Designing a nanobody against a DUF3006 domain

This site on a DUF3006 domain-containing protein from Bacilli poses a mixed chemical problem. Its strands present greasy side chains, charged groups and exposed backbone close together, so a binder must cover the nonpolar surface without leaving polar groups stranded. All structures and outcomes here are computed predictions of binding, and none comes from an assay.

Target sequence: MKGVLDRFESQQKAVILIEEIQKEWVVPRSILPEGSSKNTWFTIEEQGDTFKIKGIDEKLTKEKAQSSAALLKKLRAKNTGSKFKRKSD

Starting nanobody: EVQLVESGGGLVQPGGSLRLSCTTSTSIFRRSTMGWYRQAPGKQRELVASITTGGSTNYADSMKGRFTISRDNARNTVFLEMNNLTTEDTAVYYCNALDYISGGFGFSYWGQGTQVTVSS

Computed backbone of the complex, before any changes:
């Protein structure tokens, strides 16, 4: 599956958005592949109850440069009420 | 499923004060740096304040001096005390938990938000 580097939280942490599971994964900055920056896409492997970064997806990073705002808008749509309007949460 | 429950929002006049609260489960709260973010219409969500499990605080520069974050670990509650409010503080305020499970890994969770409206 794929994740995108959304932001850095402090000097020690980064937040990766994984759209496929609708989660914000927090990782140490030290595990990010060299060359990672905001809007870098990764190939991510699910391993039991956790995840592993397999590497940077350079093709996807280039393709998604124009679309990164759209992904963030989709994830942030929970404040527009789709999650708030469902009783399951 | 993780739930963060905000309360304390509402309508207030300019110069007024509000106190926001956010609660979550004991296990999430005890591991988490808790934070408040806000999003005004047409703007990006921005950090207001955060507080670590050890009590260290961080404030966005524009909020420093007017807003105070605190946490009550016994009640699993984080507070945002907002003073001298202006119309520019009108936004939906979101509680955030950065839940550090192990090895520096974890997840970030958001509440549903509470509306703060500053208007005469």
């Amino acid at each position: 599956m794929k994740g995108v580097l959304d932001r850095f939280e402090s000097q020690q942490k980064a937040v990766i958005l994984i759209e496929e599971i609708q989660k914000e994964w927090v990782v140490p900055r030290s595990i990010l592949p060299e060359g990672s920056s905001k809007n870098t896409w990764f190939t991510i492997e699910e391993q039991g109850d956790t995840f592993k970064i397999k590497g940077i997806d350079e093709k996807l990073t280039k393709e998604k440069a124009q679309s990164s705002a759209a992904l963030l808008k989709k994830l942030r749509a929970k404040n527009t009420g789709s999650k708030f309007k469902r009783k399951s949460d | 499923e993780v739930q963060l429950v905000e309360s304390g929002g509402g309508l207030v006049q300019p110069g007024g004060s509000l106190r926001l609260s956010c609660t979550t489960s004991t296990s999430i709260f005890r591991r988490s740096t808790m934070g408040w973010y806000r999003q005004a219409p047409g703007k990006q969500r921005e950090l207001v304040a955060s507080i670590t499990t050890g009590g260290s605080t961080n404030y966005a520069d524009s909020m420093k001096g007017r807003f105070t974050i605190s946490r009550d670990n016994a009640r699993n509650t984080v507070f945002l005390e907002m003073n001298n409010l202006t119309t520019e503080d009108t936004a939906v305020y979101y509680c955030n938990a950065l839940d550090y499970i192990s090895g520096g890994f974890g997840f970030s969770y958001w509440g549903q938000g509470t509306q703060v409206t500053v208007s005469s």

Numbering runs sequentially along each chain, without an antibody scheme. At the start, the binder's CDR3 loop lies along the target's Glu24 to Val26 strand, while its framework residues Tyr37 and Trp110 hydrogen-bond to the target's Glu9 and Glu24, respectively. Every substitution is in the binder, and each step is built on and compared with the best design so far.

1. Q: Ser108 in CDR3 touches the target's Glu24, hydrogen-bonding through both backbone and side chain. With tyrosine in place of Ser108, is the binder expected to keep, gain or lose binding?

A: It is likely to gain a great deal, and this becomes the best design so far. Tyr108 keeps the backbone bond, lies against the target's Glu9, Val15, Glu24 and Val26, and hydrogen-bonds to Glu9. The pose shifts: binder Leu98 meets target Val26 and binder Trp110 meets target Arg76, while binder Tyr100 and Gly104 let go of target Lys13. The ring probably covers nonpolar surface that serine cannot reach.

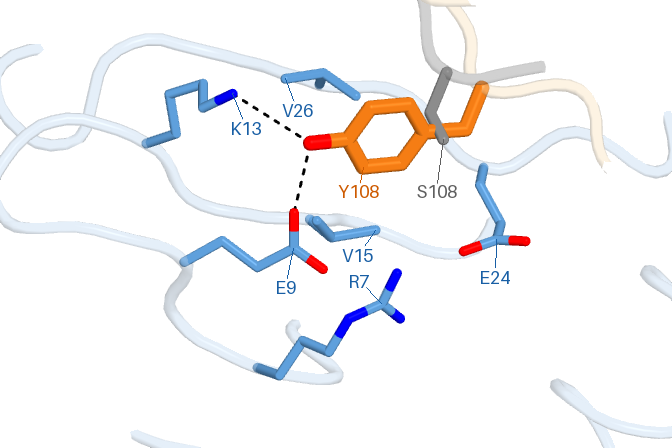
Tyrosine in place of Ser108 near the target's Glu9, Val15, Glu24 and Val26, with the old side chain gray, the new one orange and target residues blue. These views use one predicted model apiece and draw its polar contacts as dashes; some don't hold up in repeat predictions, and the text doesn't count them.

2. Q: Phe107 rests against the target's Ile21, Lys23, Trp25 and Phe51, and Tyr108 bonds to its Glu9. Would tyrosine in place of Phe107, with isoleucine in place of Tyr108, make predicted binding worse or better?

A: Much worse. No reliable binding arrangement emerges. Either a hydroxyl in a greasy pocket or the loss of the ring at 108 could be responsible.

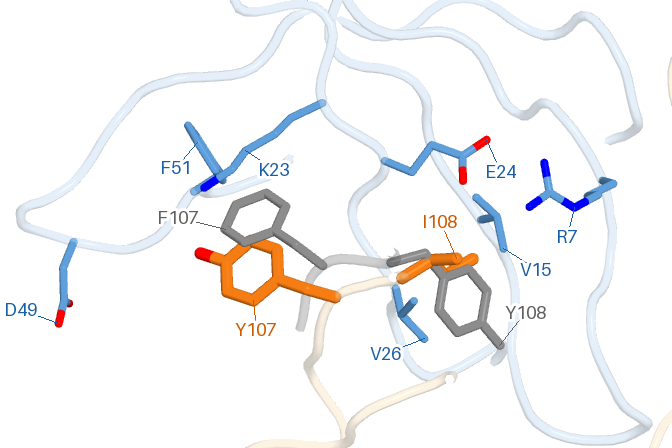
Tyrosine at 107 and isoleucine at 108, with the target's Val15, Lys23, Glu24, Val26 and Phe51.

3. Q: Phe105 covers the target's Trp25, Val27, Pro28 and Ile31, and Tyr108 spans its Glu9 and Val26. What happens to predicted affinity with isoleucine in place of Phe105 and leucine in place of Tyr108?

A: It falls steeply, and the complex cannot be modelled with confidence. Both newcomers are hydrophobic, so greasiness alone seems insufficient, though their effects cannot be separated.

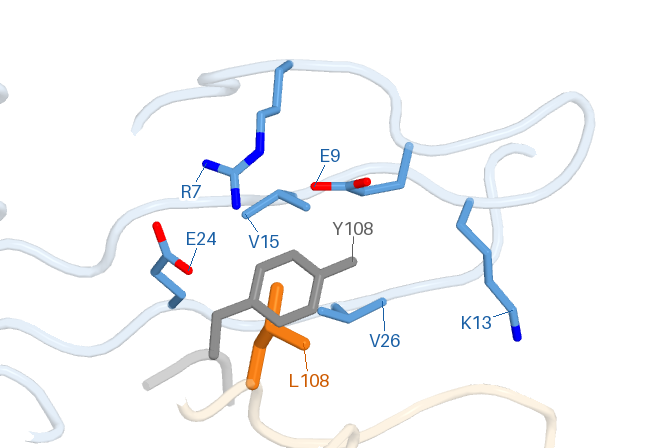
Leucine in place of Tyr108, with the target's Glu9, Val15, Glu24 and Val26.

4. Q: Would the binder be expected to bind better or worse with tryptophan in place of Phe105, which sits on the target's Trp25 to Ile31 patch?

A: Worse, apparently. Trp105 still touches the target's Trp25, Pro28 and Ile31 but misses Val27. The larger ring may fit the patch less snugly.

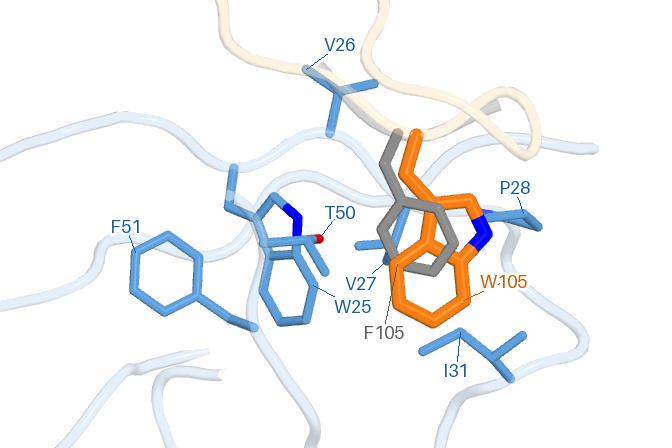
Tryptophan in place of Phe105, with the target's Trp25, Val27, Pro28 and Ile31.

5. Q: Phe107 contacts the target's Trp25 and Phe51, and Tyr108 its Glu9 and Val15. Does tyrosine in place of Phe107, with tryptophan in place of Tyr108, weaken predicted binding?

A: Yes, greatly, leaving no dependable pose. Keeping both positions aromatic is not enough. Tyr107 is shared with step 2, which makes it a suspect without proving its role.

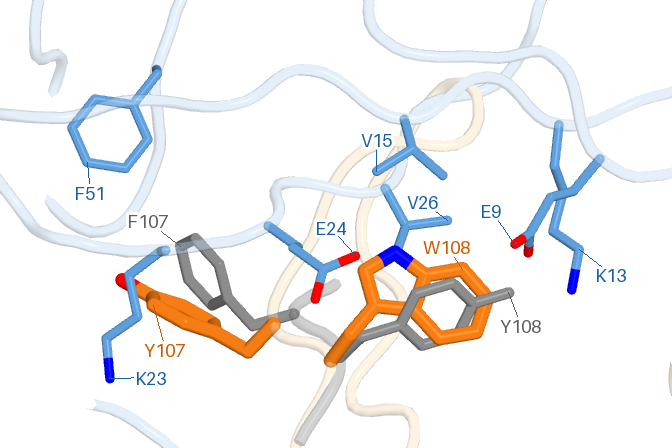
Tyrosine at 107 and tryptophan at 108, laid onto the earlier design's pose beside the target's Glu9, Val15, Lys23 and Phe51.

6. Q: Is proline in place of Phe105, whose ring reaches the target's Trp25, Val27, Pro28 and Ile31, likely to hurt the interaction?

A: Yes, it likely hurts badly. Pro105 touches only the target's Trp25 and Val27. Proline also locks the backbone and removes its amide hydrogen, which may strain the loop just where it joins the target's strand.

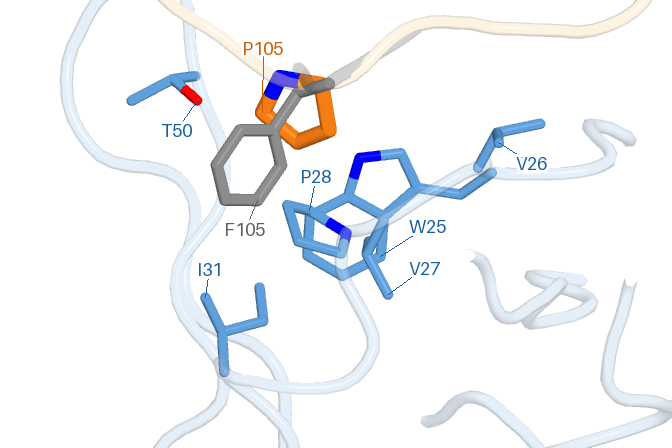
Proline in place of Phe105, with the target's Trp25, Val27, Pro28 and Ile31.

7. Q: Phe105 and Phe107 both lean on the target's Trp25. With lysine in place of Phe105 and tyrosine in place of Phe107, is binding expected to hold, rise or drop?

A: It is likely to drop sharply, with no trustworthy pose. Both substitutions bring polar groups to largely nonpolar surface, a plausible cost that cannot be divided between them.

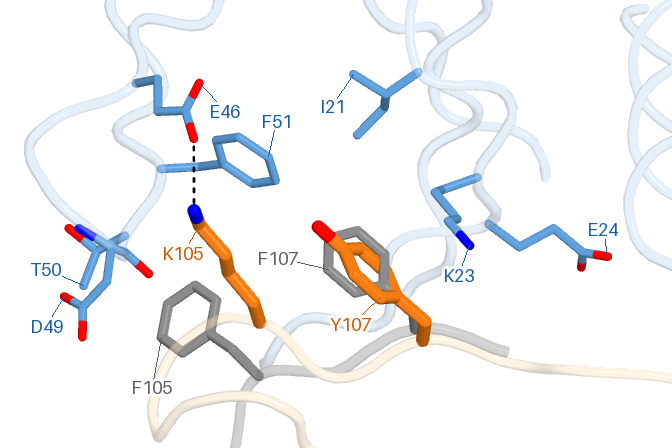
Lysine at 105 and tyrosine at 107, with the target's Ile21, Lys23, Thr50 and Phe51.

8. Q: Tyr108 covers the target's Val15 and Val26 and hydrogen-bonds to its Glu9. Would phenylalanine in place of Tyr108 make predicted binding worse or better?

A: Worse. Phe108 keeps the backbone bond to the target's Glu24 and still touches Glu9, Val15 and Val26, but the hydrogen bond to Glu9 disappears and the pose shifts. Since only the hydroxyl is removed, that bond probably contributes to tyrosine's advantage.

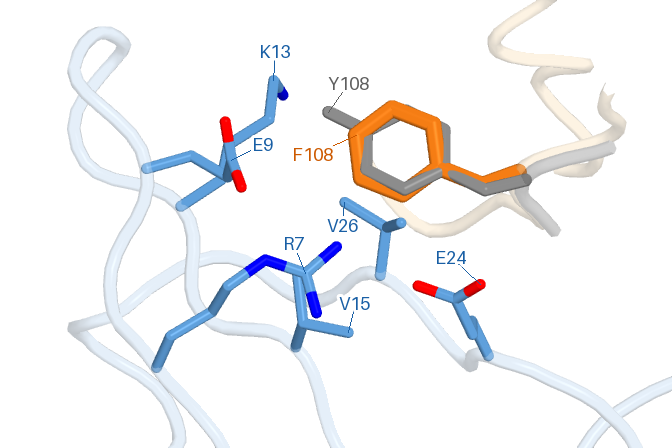
Phenylalanine in place of Tyr108, with the target's Glu9, Val15, Glu24 and Val26.

9. Q: Gly106 and Tyr108 pair through their backbones with the target's Val26 and Glu24, respectively. What happens to modelled affinity with serine in place of Gly106 and alanine in place of Tyr108?

A: It falls a long way. Both backbone bonds survive, but the ring's contacts vanish, the pose moves, and binder Leu98 leaves target Val26. Strand pairing by itself appears insufficient.

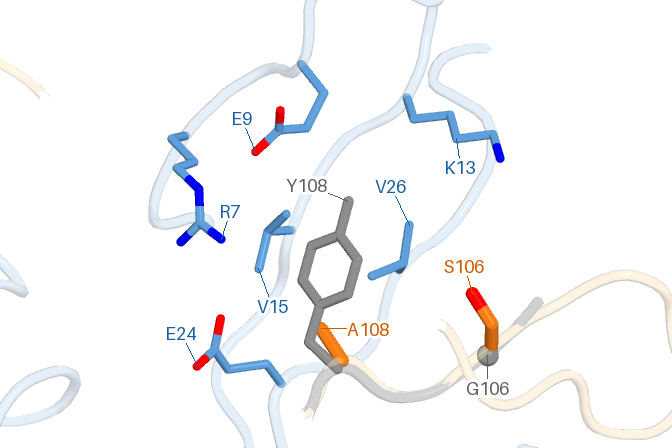
Serine at 106 and alanine at 108, with the target's Glu9, Val15, Glu24 and Val26.

10. Q: Gly106 pairs with the target's Val26, and Tyr108 bonds to its Glu9. Would predicted binding be better or worse with serine in place of Gly106 and phenylalanine in place of Tyr108?

A: Far worse, with no convincing complex. Phe108 alone costs less in step 8, so the serine probably adds to the damage.

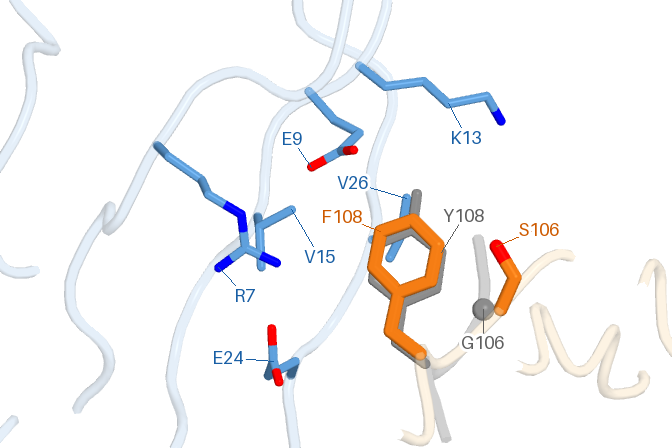
Serine at 106 and phenylalanine at 108, with the target's Glu9, Val15, Glu24 and Val26.

11. Q: Gly106 bonds to the target's Val26, and Phe107 fills the pocket by its Trp25 and Phe51. Does isoleucine in place of Gly106, with lysine in place of Phe107, weaken predicted binding?

A: Yes, severely, and the binder cannot be placed reliably. A branched side chain may crowd the paired strands, and lysine may be unwelcome beside the target's Lys23.

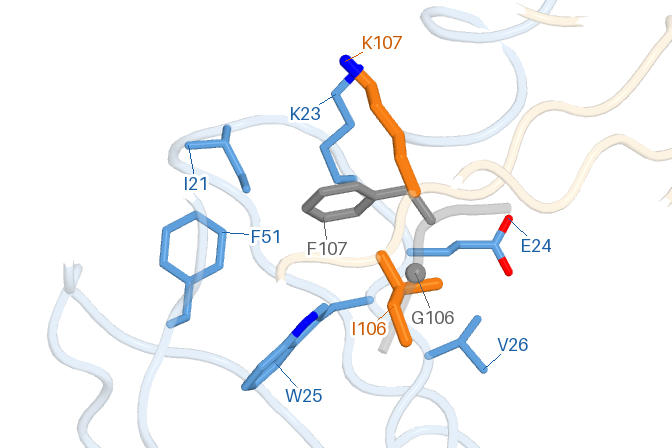
Isoleucine at 106 and lysine at 107, laid onto the earlier design's pose beside the target's Lys23, Trp25, Val26 and Phe51.

12. Q: Is serine in place of Gly106, the backbone partner of the target's Val26, likely to hurt the interaction on its own?

A: Yes, it likely hurts a great deal. The backbone bond remains, but the pose shifts. Binder Phe105 loses target Pro28, while binder Val2 and Phe107 pick up target Gly81 and Phe84, respectively. The loop may need glycine's small size or backbone freedom.

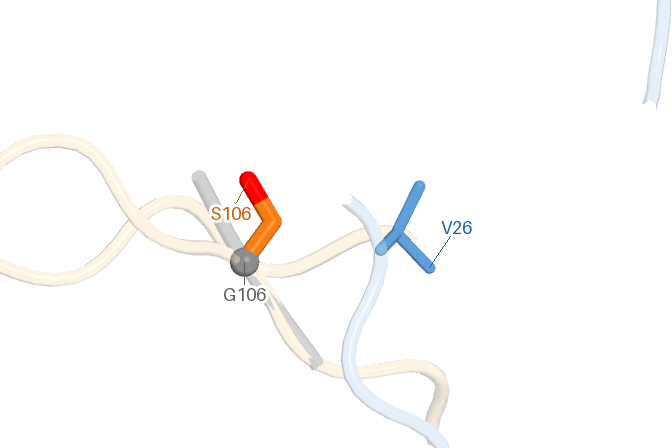
Serine in place of Gly106, with the target's Val26.

13. Q: Gly106 meets the target's Val26 through backbone alone. With phenylalanine in place of Gly106, is the binder expected to keep, gain or lose binding?

A: It is likely to lose heavily, and no credible pose results. Together with step 12, this suggests that the position tolerates side chains poorly, whether small and polar or large and greasy.

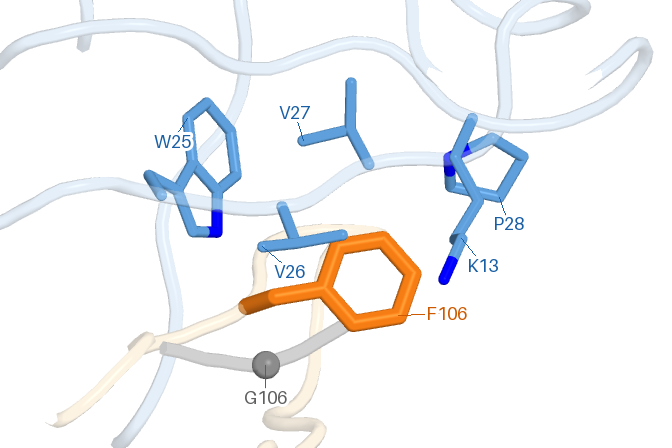
Phenylalanine in place of Gly106, laid onto the earlier design's pose beside the target's Trp25, Val26, Val27 and Pro28.

14. Q: Phe105 covers the target's Trp25 to Ile31 patch, and Tyr109 hydrogen-bonds to its Lys23. Would tyrosine in place of Phe105, with tryptophan in place of Tyr109, make predicted binding worse or better?

A: Worse. Tyr105 keeps phenylalanine's contacts. Trp109 touches the target's Lys23 and Asn79 without the hydrogen bond, and binder Trp110 loses target Arg76. Extra bulk at either position could be the cause.

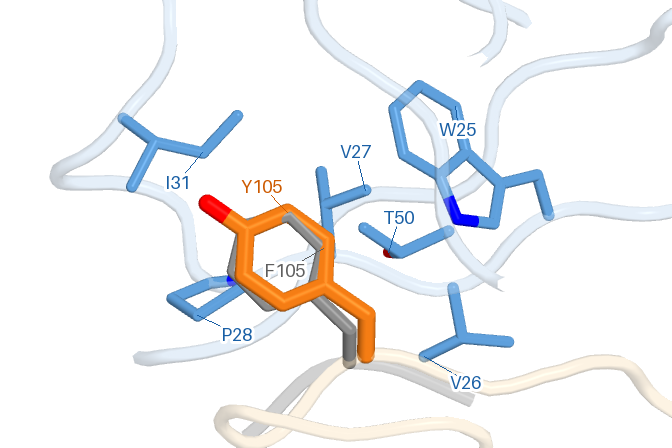
Tyrosine in place of Phe105, with the target's Trp25, Val27, Pro28 and Ile31.

15. Q: Thr33 in CDR1 has no lasting target contact, while Phe105 touches the target's Trp25, Val27, Pro28 and Ile31. What happens to predicted affinity with aspartate in place of Thr33 and methionine in place of Phe105?

A: It rises, and this becomes the best design so far. The pose shifts, Met105 touches only the target's Trp25 and Val27, and Asp33 makes no steady contact. These contacts do not explain the gain, and neither substitution can be credited alone.

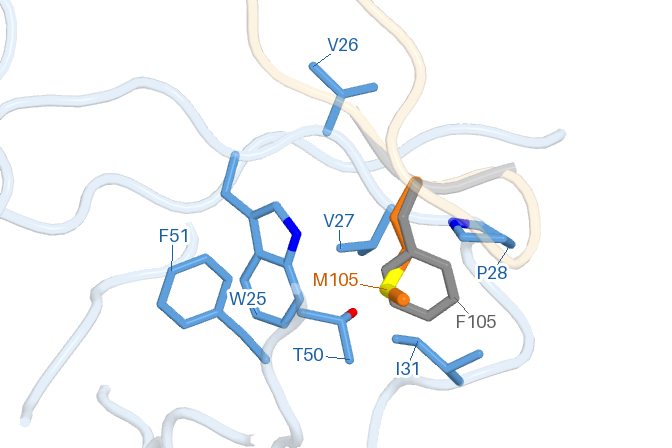
Methionine in place of Phe105, with the target's Trp25, Val27, Pro28 and Ile31.

16. Q: Gly104 only grazes the target's Val26 and Pro28, and Tyr109 hydrogen-bonds to its Lys23. Would predicted binding be better or worse with leucine in place of Gly104 and leucine in place of Tyr109?

A: Better, and both are carried into the best design so far. Leu104 settles against the target's Pro28, while Leu109 just brushes Lys23. The new nonpolar contact may outweigh the lost hydrogen bond, though neither substitution is tested alone.

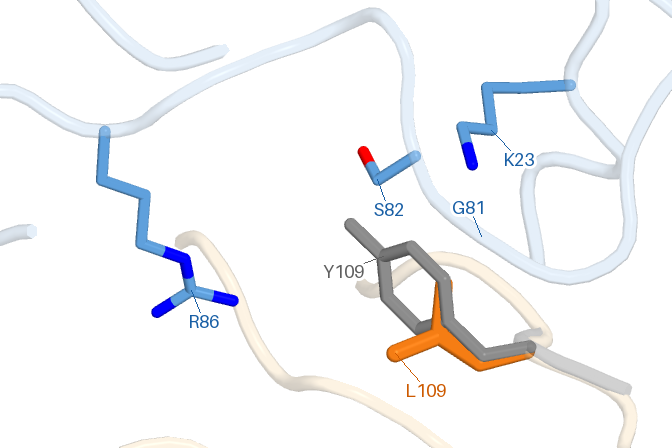
Leucine in place of Tyr109, with the target's Lys23, Gly81, Ser82 and Arg86.

17. Q: Arg31 in CDR1 has no steady partner on the target. Does asparagine in place of Arg31 weaken predicted binding?

A: No, it is about unchanged, and the substitution is not kept. Asn31 touches the target's Arg86, a peripheral contact that seems to add little.

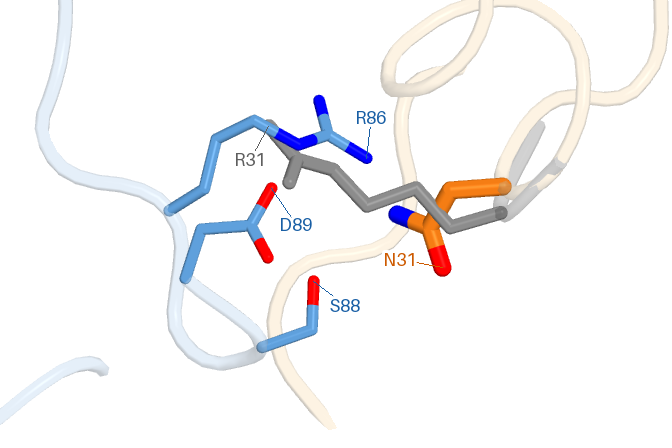
Asparagine in place of Arg31, with the target's Arg86, Ser88 and Asp89.

18. Q: Asp99 makes no lasting target contact, while Phe107 touches the target's Ile21, Lys23, Trp25 and Phe51. Is glutamate in place of Asp99, with glycine in place of Phe107, likely to hurt the interaction?

A: Yes, it likely hurts greatly. Gly107 merely skims the target's Glu24, binder Ile101 loses target Phe51, and Glu99 finds no steady partner. The emptied pocket is the likelier cause, although Glu99 could also disturb the loop.

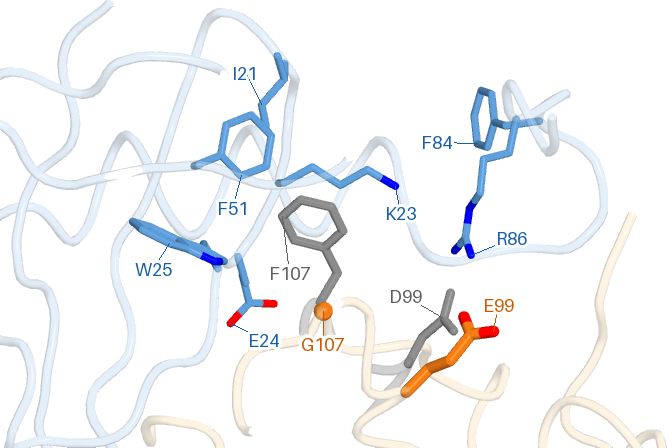
Glycine at 107 and glutamate at 99, with the target's Ile21, Lys23, Trp25 and Phe51.

19. Q: Asp99 has no steady target contact, and Ile101 rests on the target's Thr50 and Phe51. With proline in place of Asp99 and valine in place of Ile101, is binding expected to hold, rise or drop?

A: It is likely to drop. Val101 loses those contacts and only brushes the target's Asp49, while Pro99 has no lasting contact. Binder Asp33 gains a salt bridge to target Lys13 and binder Tyr37 presses on target Glu9, yet these do not compensate. Valine may be too short, or proline may reshape the loop.

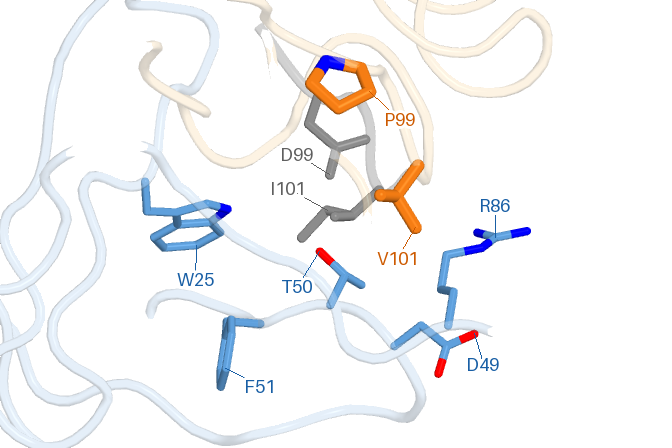
Valine at 101 and proline at 99, with the target's Trp25, Asp49, Thr50 and Phe51.

The best design overall comes from step 16 and carries Asp33, Leu104, Met105, Tyr108 and Leu109. It is predicted to bind far better than the starting nanobody, with a confidently modelled interface.

Final sequence: EVQLVESGGGLVQPGGSLRLSCTTSTSIFRRSDMGWYRQAPGKQRELVASITTGGSTNYADSMKGRFTISRDNARNTVFLEMNNLTTEDTAVYYCNALDYISGLMGFYLWGQGTQVTVSS

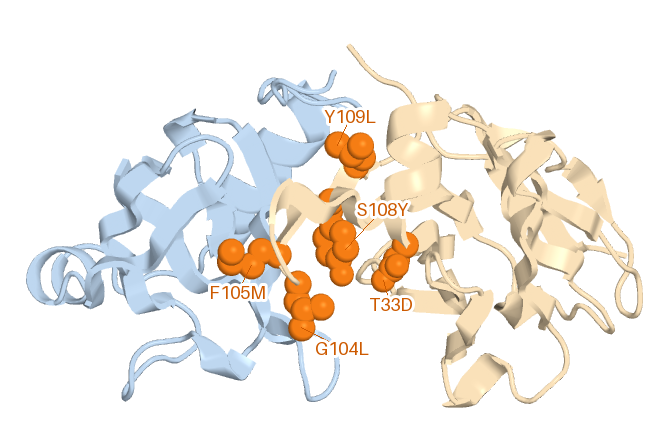
The final complex, with the target pale blue, the binder pale orange and side chains that differ from the start as orange spheres.

For this target, the predictions favor a CDR3 that pairs its backbone with the target's Glu24 and Val26, with glycine at binder position 106 and tyrosine at 108. The tyrosine offers a ring for the nonpolar surface around target Val26 and a hydroxyl for target Glu9. Phenylalanine at 107 fills the pocket of target Ile21, Lys23, Trp25 and Phe51, and every variant replacing it fares far worse, although each carries another substitution too.

Around this core, the favored design places nonpolar side chains on nonpolar surface: Met105 on target Trp25 and Val27, Leu104 on target Pro28, and Ile101 on target Thr50 and Phe51. Framework Tyr37 and Trp110 keep their hydrogen bonds to the target's glutamates. The predictions argue against adding a side chain at 106, removing the hydroxyl at 108, or putting proline or tryptophan at 105, and they urge caution with smaller or more polar residues at 107.